The target was a beta-lactamase hydrolase-like protein from Pseudovibrio.

Target sequence: MFSNLLQKISGGGGGQLRARQLTEDYWVAGQLYPEDMEKAREQGFRSIVCNRPDDEAPNQPTYLEVSGAAEEQGLEHIYIPIGPGTDFAEAGQELIDFLAEAPRPVLAYCRSGNRSTMLWRSINM

Starting antibody Fv, numbered sequentially along each chain: VH: QVQLQQSGPRLVRPSQTLSLTCAISGDSVTKSYTIWNWIRQSPSRGLEWLGYTSYDGSWKNDYAVSVKSRITVNPDTSRNQFTLQLNSVTPEDTALYYCARVAYTPELDYWGQGTLVTVSS VL: QSALTQPASVSGSPGQSITISCTGTSSDTRKIQFRSWYQQHPDKAPKVLLYYVKKRASGVSSRFSGSKSGNTASLTISGLQAEDQADYHCSSVNSKYIFVFGGGTKLTVL

This is the structural model for those sequences.
């Protein structure tokens, strides 16, 4: 339902997703939209990690909407929101468990990619 | 403080159309990122989602497969309400009917008070 | 016939913890991470407790928690209180906002 508005906001984009590589198999990005999932698959990504809590900003797609599109593209996905009061040990363990089975490479996102980077670093020290 | 107030008849005869109204206060039926739902509850089937209407620049609807051929959910922007119409009812449509909202996160966060509808001759 | 299976009833004594399960069938296309829980007292509308398996809705006590394992989501109520006596419904939702509900569980506080 909300995807029509979000497609209008992001659907005119050309080219590749803007993502920052942390390792060979782990990348981070700012907000992703449902229509970005086809591009993510084409660029070789196989799993999506959502680190942005729902309802952070107006016009933000929900995890439900992004992951629905991810499923249509054969991408695995998980919701590990990082926000005020987050227990990073708990969130980190959830990410560890997901990565044990997740197909690679992985693309994680939040608003800017910074929280996704922090979580990944917290489990790789 | 969103409130959903339901109205409509409590008795409907078989083969007729069941029609219910859900009036919205503290929100707008045209509000972005909101979905206006109908759900019913019966002892034999429990809670059953029926369908919705939503506005995102145009009106969108989706309906449960079990009722899709008989159901219409319509907004009424001038009265800030939405309606359920269920055609060709049978006694199996006897249930407690609820309207409910989804907004921003995918849960039914505000519910109407419920309307018990009996379908009987 | 519900695509989500819950026990018909559970019971517990005040102060105990209880768990209610919600298991999807192999024909359920909705992912486990989209499970929600609703509480319903007699003659009242349902009230959302949890969504996305474990995310508490606004104003919901931390005594209510959620977890998942395989295709089963679980609602745990700790420190059971008399007012917890109610029906509990699990649900799932897909990216088109189509909902399905379990058959419901009646919780009795002894």
């Amino acid at each position: 339902m909300f995807s029509n508005l979000l497609q209008k906001i992001s659907g005119g984009g050309g080219g590749q997703l803007r993502a920052r590589q942390l390792t060979e198999d782990y990348w981070v990005a700012g907000q992703l939209y449902p229509e970005d999932m086809e591009k993510a698959r084409e660029q070789g990504f196989r799993s999506i990690v959502c680190n942005r809590p729902d309802d952070e900003a107006p016009n933000q797609p929900t995890y439900l909407e992004v992951s629905g599109a991810a499923e249509e593209q054969g991408l695995e996905h998980i919701y590990i929101p990082i926000g005020p009061g987050t227990d990073f040990a708990e969130a980190g363990q959830e990410l560890i468990d997901f990565l044990a089975e997740a197909p690679r490479p992985v693309l994680a996102y939040c608003r800017s990619g910074n929280r996704s980077t922090m979580l990944w670093r917290s489990i790789n020290m | 403080q969103v409130q959903l107030q339901q109205s409509g008849p409590r008795l409907v005869r078989p083969s007729q159309t069941l029609s219910l109204t859900c009036a919205i206060s503290g929100d707008s039926v045209t509000k972005s990122y909101t979905i206006w739902n109908w759900i019913r509850q019966s002892p034999s089937r429990g809670l059953e989602w029926l369908g919705y209407t939503s506005y995102d620049g145009s009106w969108k609807n989706d309906y449960a497969v079990s009722v899709k051929s008989r159901i219409t959910v319509n907004p009424d922007t001038s009265r800030n309400q939405f309606t359920l119409q269920l055609n060709s009812v049978t006694p199996e449509d006897t249930a407690l009917y609820y309207c409910a909202r989804v907004a921003y996160t995918p849960e039914l966060d505000y519910w109407g008070q419920g309307t018990l509808v009996t379908v009987s001759s | 016939q519900s695509a989500l299976t819950q026990p018909a009833s559970v019971s517990g004594s005040p102060g105990q913890s209880i768990t209610i399960s919600c298991t999807g069938t192999s024909s359920d296309t909705r992912k486990i991470q989209f499970r929600s829980w609703y509480q319903q007292h007699p003659d009242k509308a349902p009230k959302v407790l949890l969504y996305y398996v474990k995310k508490r809705a606004s104003g919901v006590s931390s005594r209510f928690s959620g977890s998942k394992s395989g295709n089963t989501a679980s609602l745990t109520i700790s420190g059971l209180q008399a007012e917890d006596q109610a029906d509990y419904h699990c649900s799932s939702v897909n990216s088109k906002y189509i909902f399905v509900f379990g058959g419901g569980t009646k919780l009795t506080v002894l």

All structures and binding outcomes here were predicted by computation, and none was measured.

## Variant 1: VL Y97M

Per the model, VL Y97M probably impaired recognition of the target severely. The CDR-L3 tyrosine had rested against target F2 and L64 and hydrogen-bonded to T62. With methionine, which lacks both ring and hydroxyl, the binder could not be placed reliably. The starting design remained the running best.

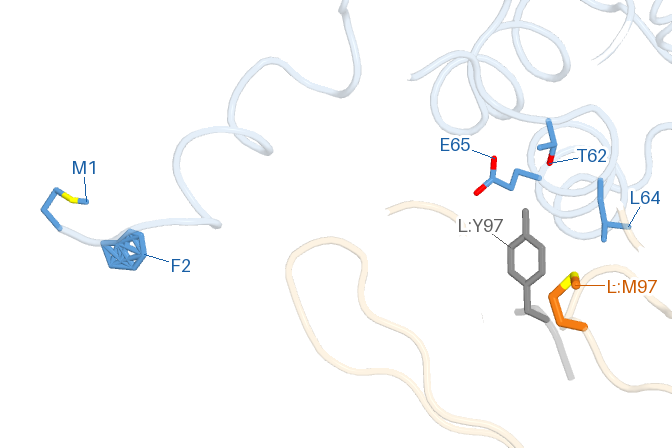
VL Y97M near target M1, F2, T62, L64 and E65, with the old side chain gray, the new one orange and target residues blue. These views use one predicted model apiece and draw its polar contacts as dashes; the text goes by what most predictions agree on, which may be fewer bonds.

## Variant 2: VL V93W

The VL V93W change sharply decreased predicted affinity and was dropped. This CDR-L3 valine had contacted target L64. Tryptophan gave no dependable binding arrangement, perhaps because its bulky rings did not fit beside that leucine.

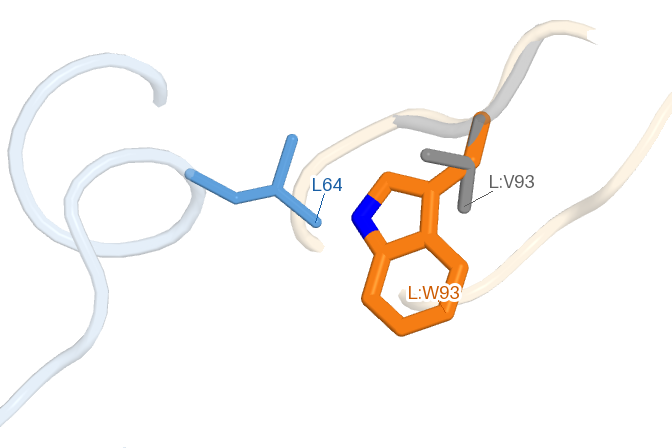
VL V93W beside target L64, with the variant overlaid on the earlier pose.

## Variant 3: VH Y33R

With VH Y33R, engagement with the target was predicted to improve. The CDR-H1 tyrosine had touched target F2 and L5 and hydrogen-bonded to N59. Arginine instead formed a salt bridge with target E65, apparently outweighing those contacts and another lost between VH S54 and target M1. This became the running best.

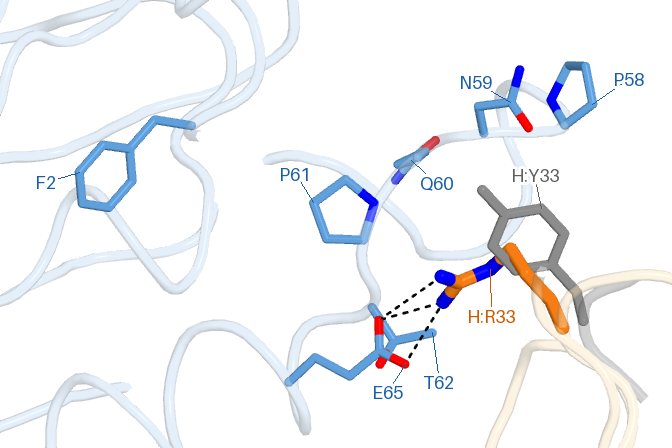
VH Y33R near target F2, N59, Q60 and E65.

## Variant 4: VH P106L

The model indicated that VH P106L greatly weakened recognition. The CDR-H3 proline had sat against target L64, whereas leucine yielded no trustworthy complex. Proline's compact ring may both fit the space and restrain the loop, and it stayed.

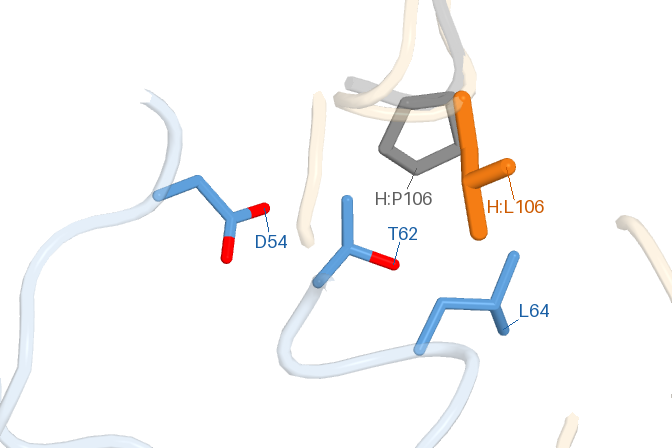
VH P106L overlaid on the earlier pose, near target D54, T62 and L64.

## Variant 5: VL Y52L

VL Y52L cut computed affinity steeply and was discarded. The CDR-L2 tyrosine had lain against target D54, Y63, L64 and Y79, hydrogen-bonding to D54 and the L64 backbone. Leucine offers neither a flat ring nor a polar tip, and the binder's placement became uncertain.

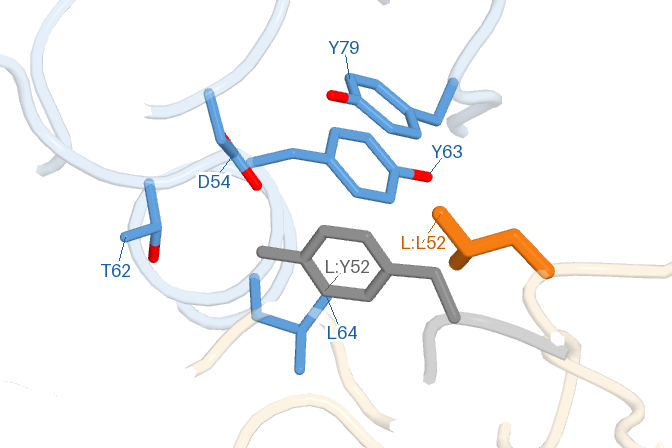
VL Y52L among target D54, Y63, L64 and Y79.

## Variant 6: VH R33G + VL F34R

With VH R33G + VL F34R, modelled engagement was much poorer, and neither change was kept. The pair removed the arginine bridging to target E65 and put a charge where the CDR-L1 phenylalanine had met target Y63, L64 and H77. No reliable complex emerged, and the two effects could not be separated.

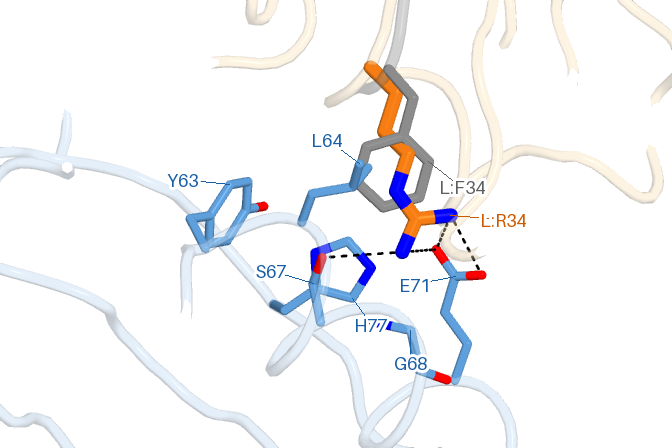
VL F34R near target Y63, L64, E71 and H77.

## Variant 7: VH R33N

Per the model, VH R33N probably impaired recognition. The short, neutral asparagine gave up the salt bridge to target E65 and only grazed F2, P58 and N59. A hydrogen bond gained between VL Y97 and target T62 evidently did not compensate, so arginine stayed.

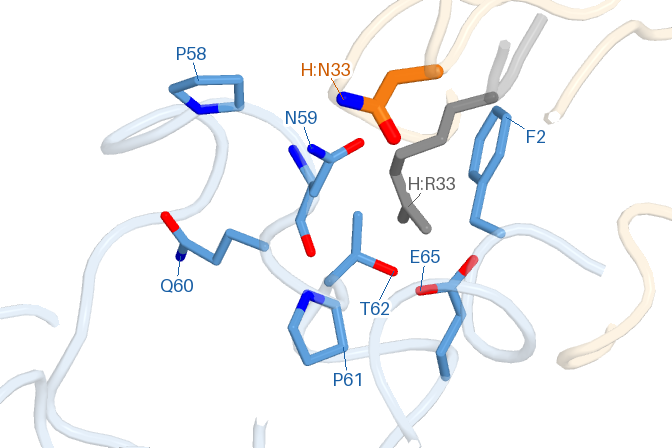
VH R33N near target F2, P58, N59 and E65.

## Variant 8: VL Y52F

VL Y52F greatly decreased predicted affinity and was rejected. Phenylalanine preserved the ring, yet the binder had no convincing position. Together with the leucine result, this suggested that the hydroxyl and its hydrogen bonding around target D54 and the L64 backbone mattered.

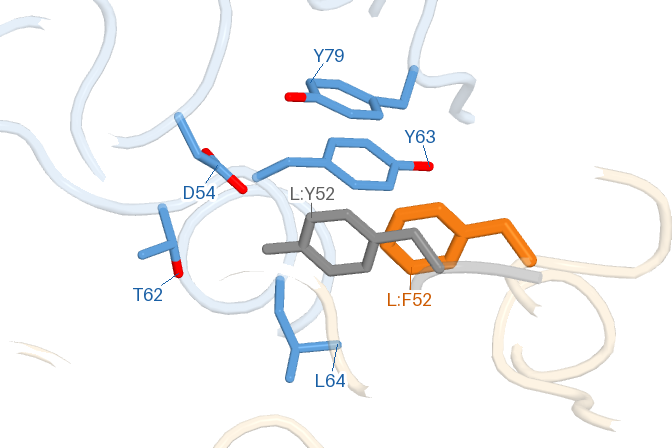
VL Y52F among target D54, Y63, L64 and Y79.

## Variant 9: VH Y104G

When the binder took on VH Y104G, its predicted engagement was enhanced. The CDR-H3 tyrosine had contacted target D54, D55, Q60 and T62 and hydrogen-bonded to the Q60 backbone, while glycine merely brushed T62. However, neighboring VH T105 traded simple contact with target D54 for hydrogen bonds to D54 and D55, possibly because glycine gave the loop room to settle. Although VL Y97 lost a hydrogen bond to target E65, this became the running best.

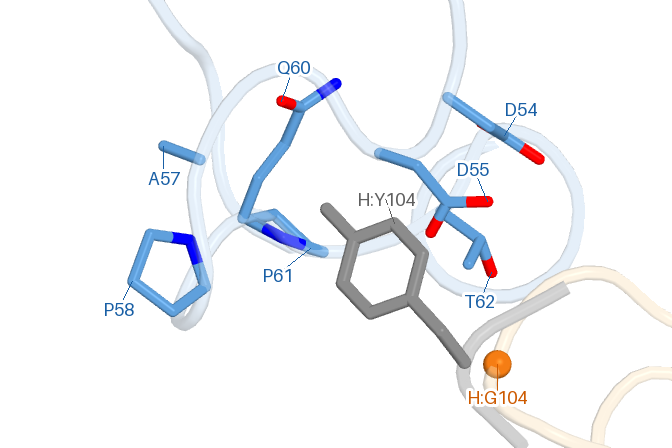
VH Y104G near target D54, D55, Q60 and T62.

## Variant 10: VH R33N

On the new background, the model found VH R33N severely damaging to recognition, and it was dropped. Arginine had paired with target E65 and hydrogen-bonded to the Q60 backbone, whereas asparagine scarcely reached N59. VH T105 also lost its bond to target D54, and VL K55 its contact with target P81, though VL Y97 gained contact with target E65.

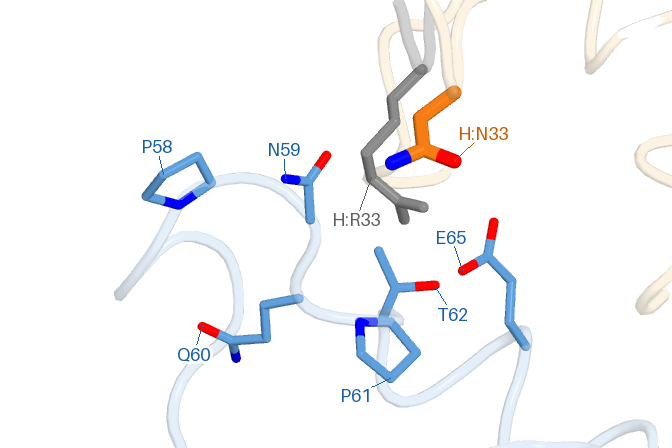
VH R33N near target N59, Q60 and E65.

## Variant 11: VH G104L + VL Q33I

VH G104L + VL Q33I decreased expected affinity, and the pair was set aside. Leucine contacted target D55, while isoleucine in CDR-L1 only skimmed target E71 and H77, where glutamine had rested on H77. The binder shifted, VH T105 lost its hydrogen bonds to target D54 and D55, and VL R30 left target E71. Neither change could be blamed alone.

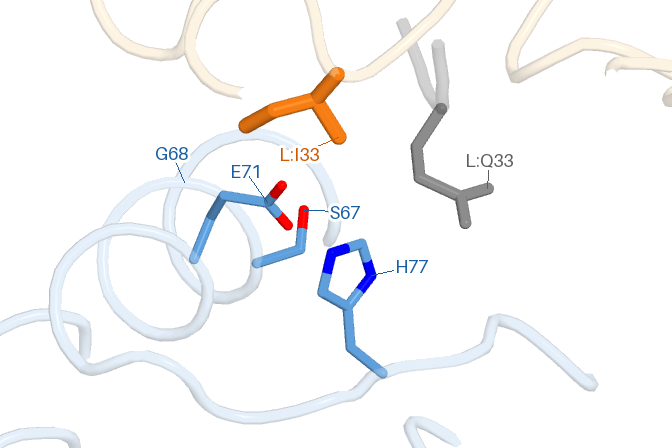
VL Q33I near target S67, G68, E71 and H77, with the old binder overlaid on the new pose.

## Variant 12: VH P106H

With VH P106H, engagement was predicted to suffer heavily, so proline remained. Histidine hardly met target L64, proline's partner. Hydrogen bonds from VH T105 to target D54 and D55, and from VL Y52 to the target L64 backbone, disappeared, suggesting that the larger ring disturbed its neighbors.

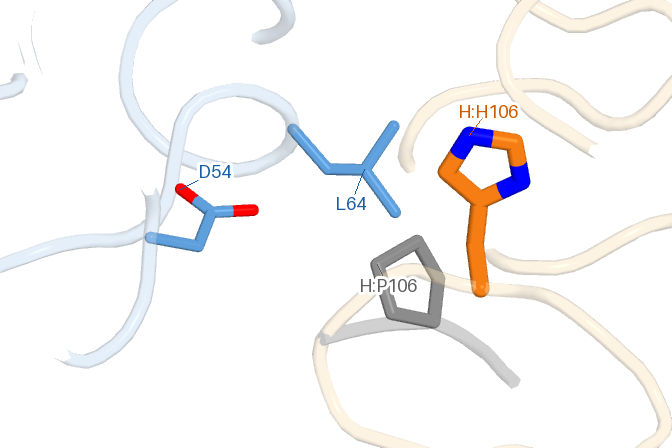
VH P106H beside target D54 and L64.

## Variant 13: VL Q33K + VL K55Y

Per the model, VL Q33K + VL K55Y probably enhanced recognition. VL K33 kept the contact with target H77 and added a salt bridge to E76. In CDR-L2, VL Y55 lay against target Y79 and P81 as lysine had, adding a hydrogen bond to the Y79 backbone.

Elsewhere, VH R33 and VL Y97 gained contact with target Q60 and E65 respectively, while VL R30 and VL F34 lost target E71 and H77. Either new polar interaction might explain the gain, and both changes entered the running best.

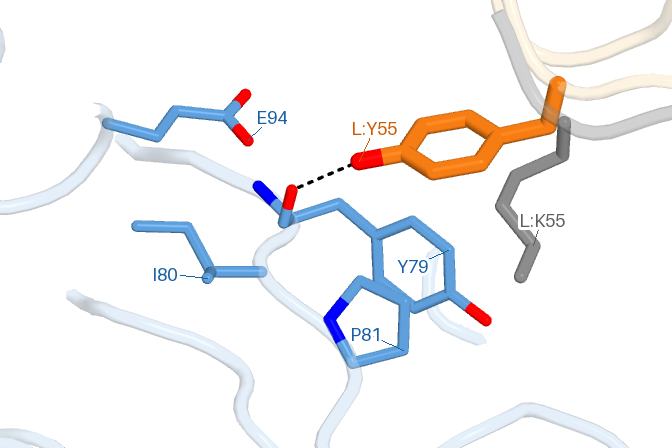
VL K55Y near target Y79, I80, P81 and E94.

## Variant 14: VH P106M

VH P106M lowered computed affinity and was not retained. Methionine preserved the contact with target L64, and VL Y97 gained a hydrogen bond to target E65, but VH T105 lost its bonds to target D54 and D55. Proline thus seemed to supply loop shape as well as a nonpolar surface.

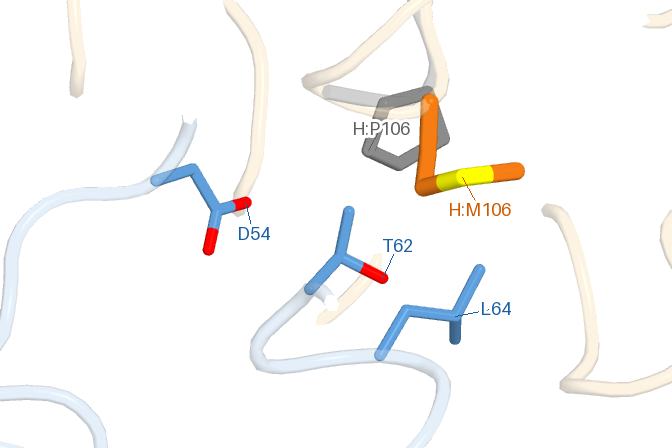
VH P106M near target D54, T62 and L64.

## Variant 15: VL Y97I

With VL Y97I, modelled engagement was impaired, and tyrosine stayed. Tyrosine had hydrogen-bonded to target T62 and leaned on L64 and E65, whereas isoleucine only glanced off L64. As with methionine, a nonpolar replacement apparently could not stand in for the ring and hydroxyl.

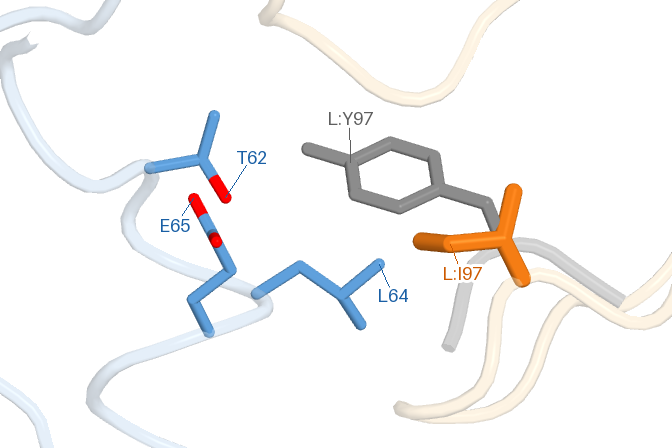
VL Y97I near target T62, L64 and E65.

## Final design

Variant 13 was best overall, carrying VH Y33R + VH Y104G + VL Q33K + VL K55Y. It was predicted to bind far better than the start, and its interface was modelled with confidence.

Final sequence: VH: QVQLQQSGPRLVRPSQTLSLTCAISGDSVTKSRTIWNWIRQSPSRGLEWLGYTSYDGSWKNDYAVSVKSRITVNPDTSRNQFTLQLNSVTPEDTALYYCARVAGTPELDYWGQGTLVTVSS VL: QSALTQPASVSGSPGQSITISCTGTSSDTRKIKFRSWYQQHPDKAPKVLLYYVKYRASGVSSRFSGSKSGNTASLTISGLQAEDQADYHCSSVNSKYIFVFGGGTKLTVL

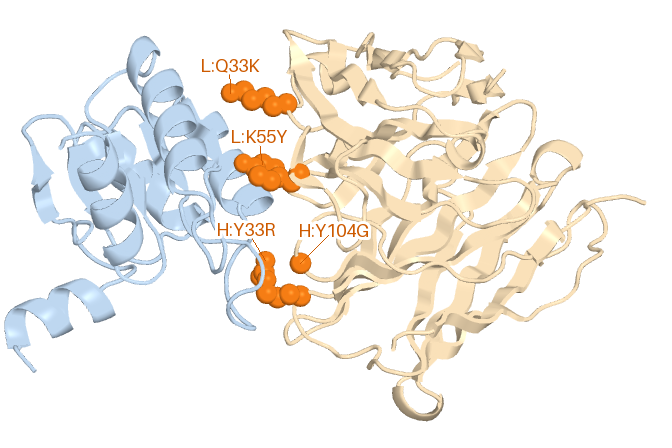
The whole final complex, with the target pale blue, the binder pale orange and side chains differing from the start as orange spheres.

## What the predictions favored

The predictions favored a snug nonpolar enclosure of target L64 by VH P106 and VL F34, Y52, V93 and Y97. Tyrosine was preferred at VL 52 and 97, where it combined ring contact with hydrogen bonding, and compact residues at VH 106 and VL 93.

Around this center, the favored design met the target's acidic residues with positive or polar partners: VH R33 with E65, VL K33 with E76, VL K54 with E94, and VH T105, helped by glycine at VH 104, with D54 and D55. VL Y55 reached the target Y79 backbone, though it was tested only together with VL K33. VL K54 and VH T105 were never varied.

The predictions disfavored replacing VH P106, adding bulk at VL 93, removing the charge at VH 33, or exchanging the tyrosines at VL 52 and 97 for purely nonpolar side chains.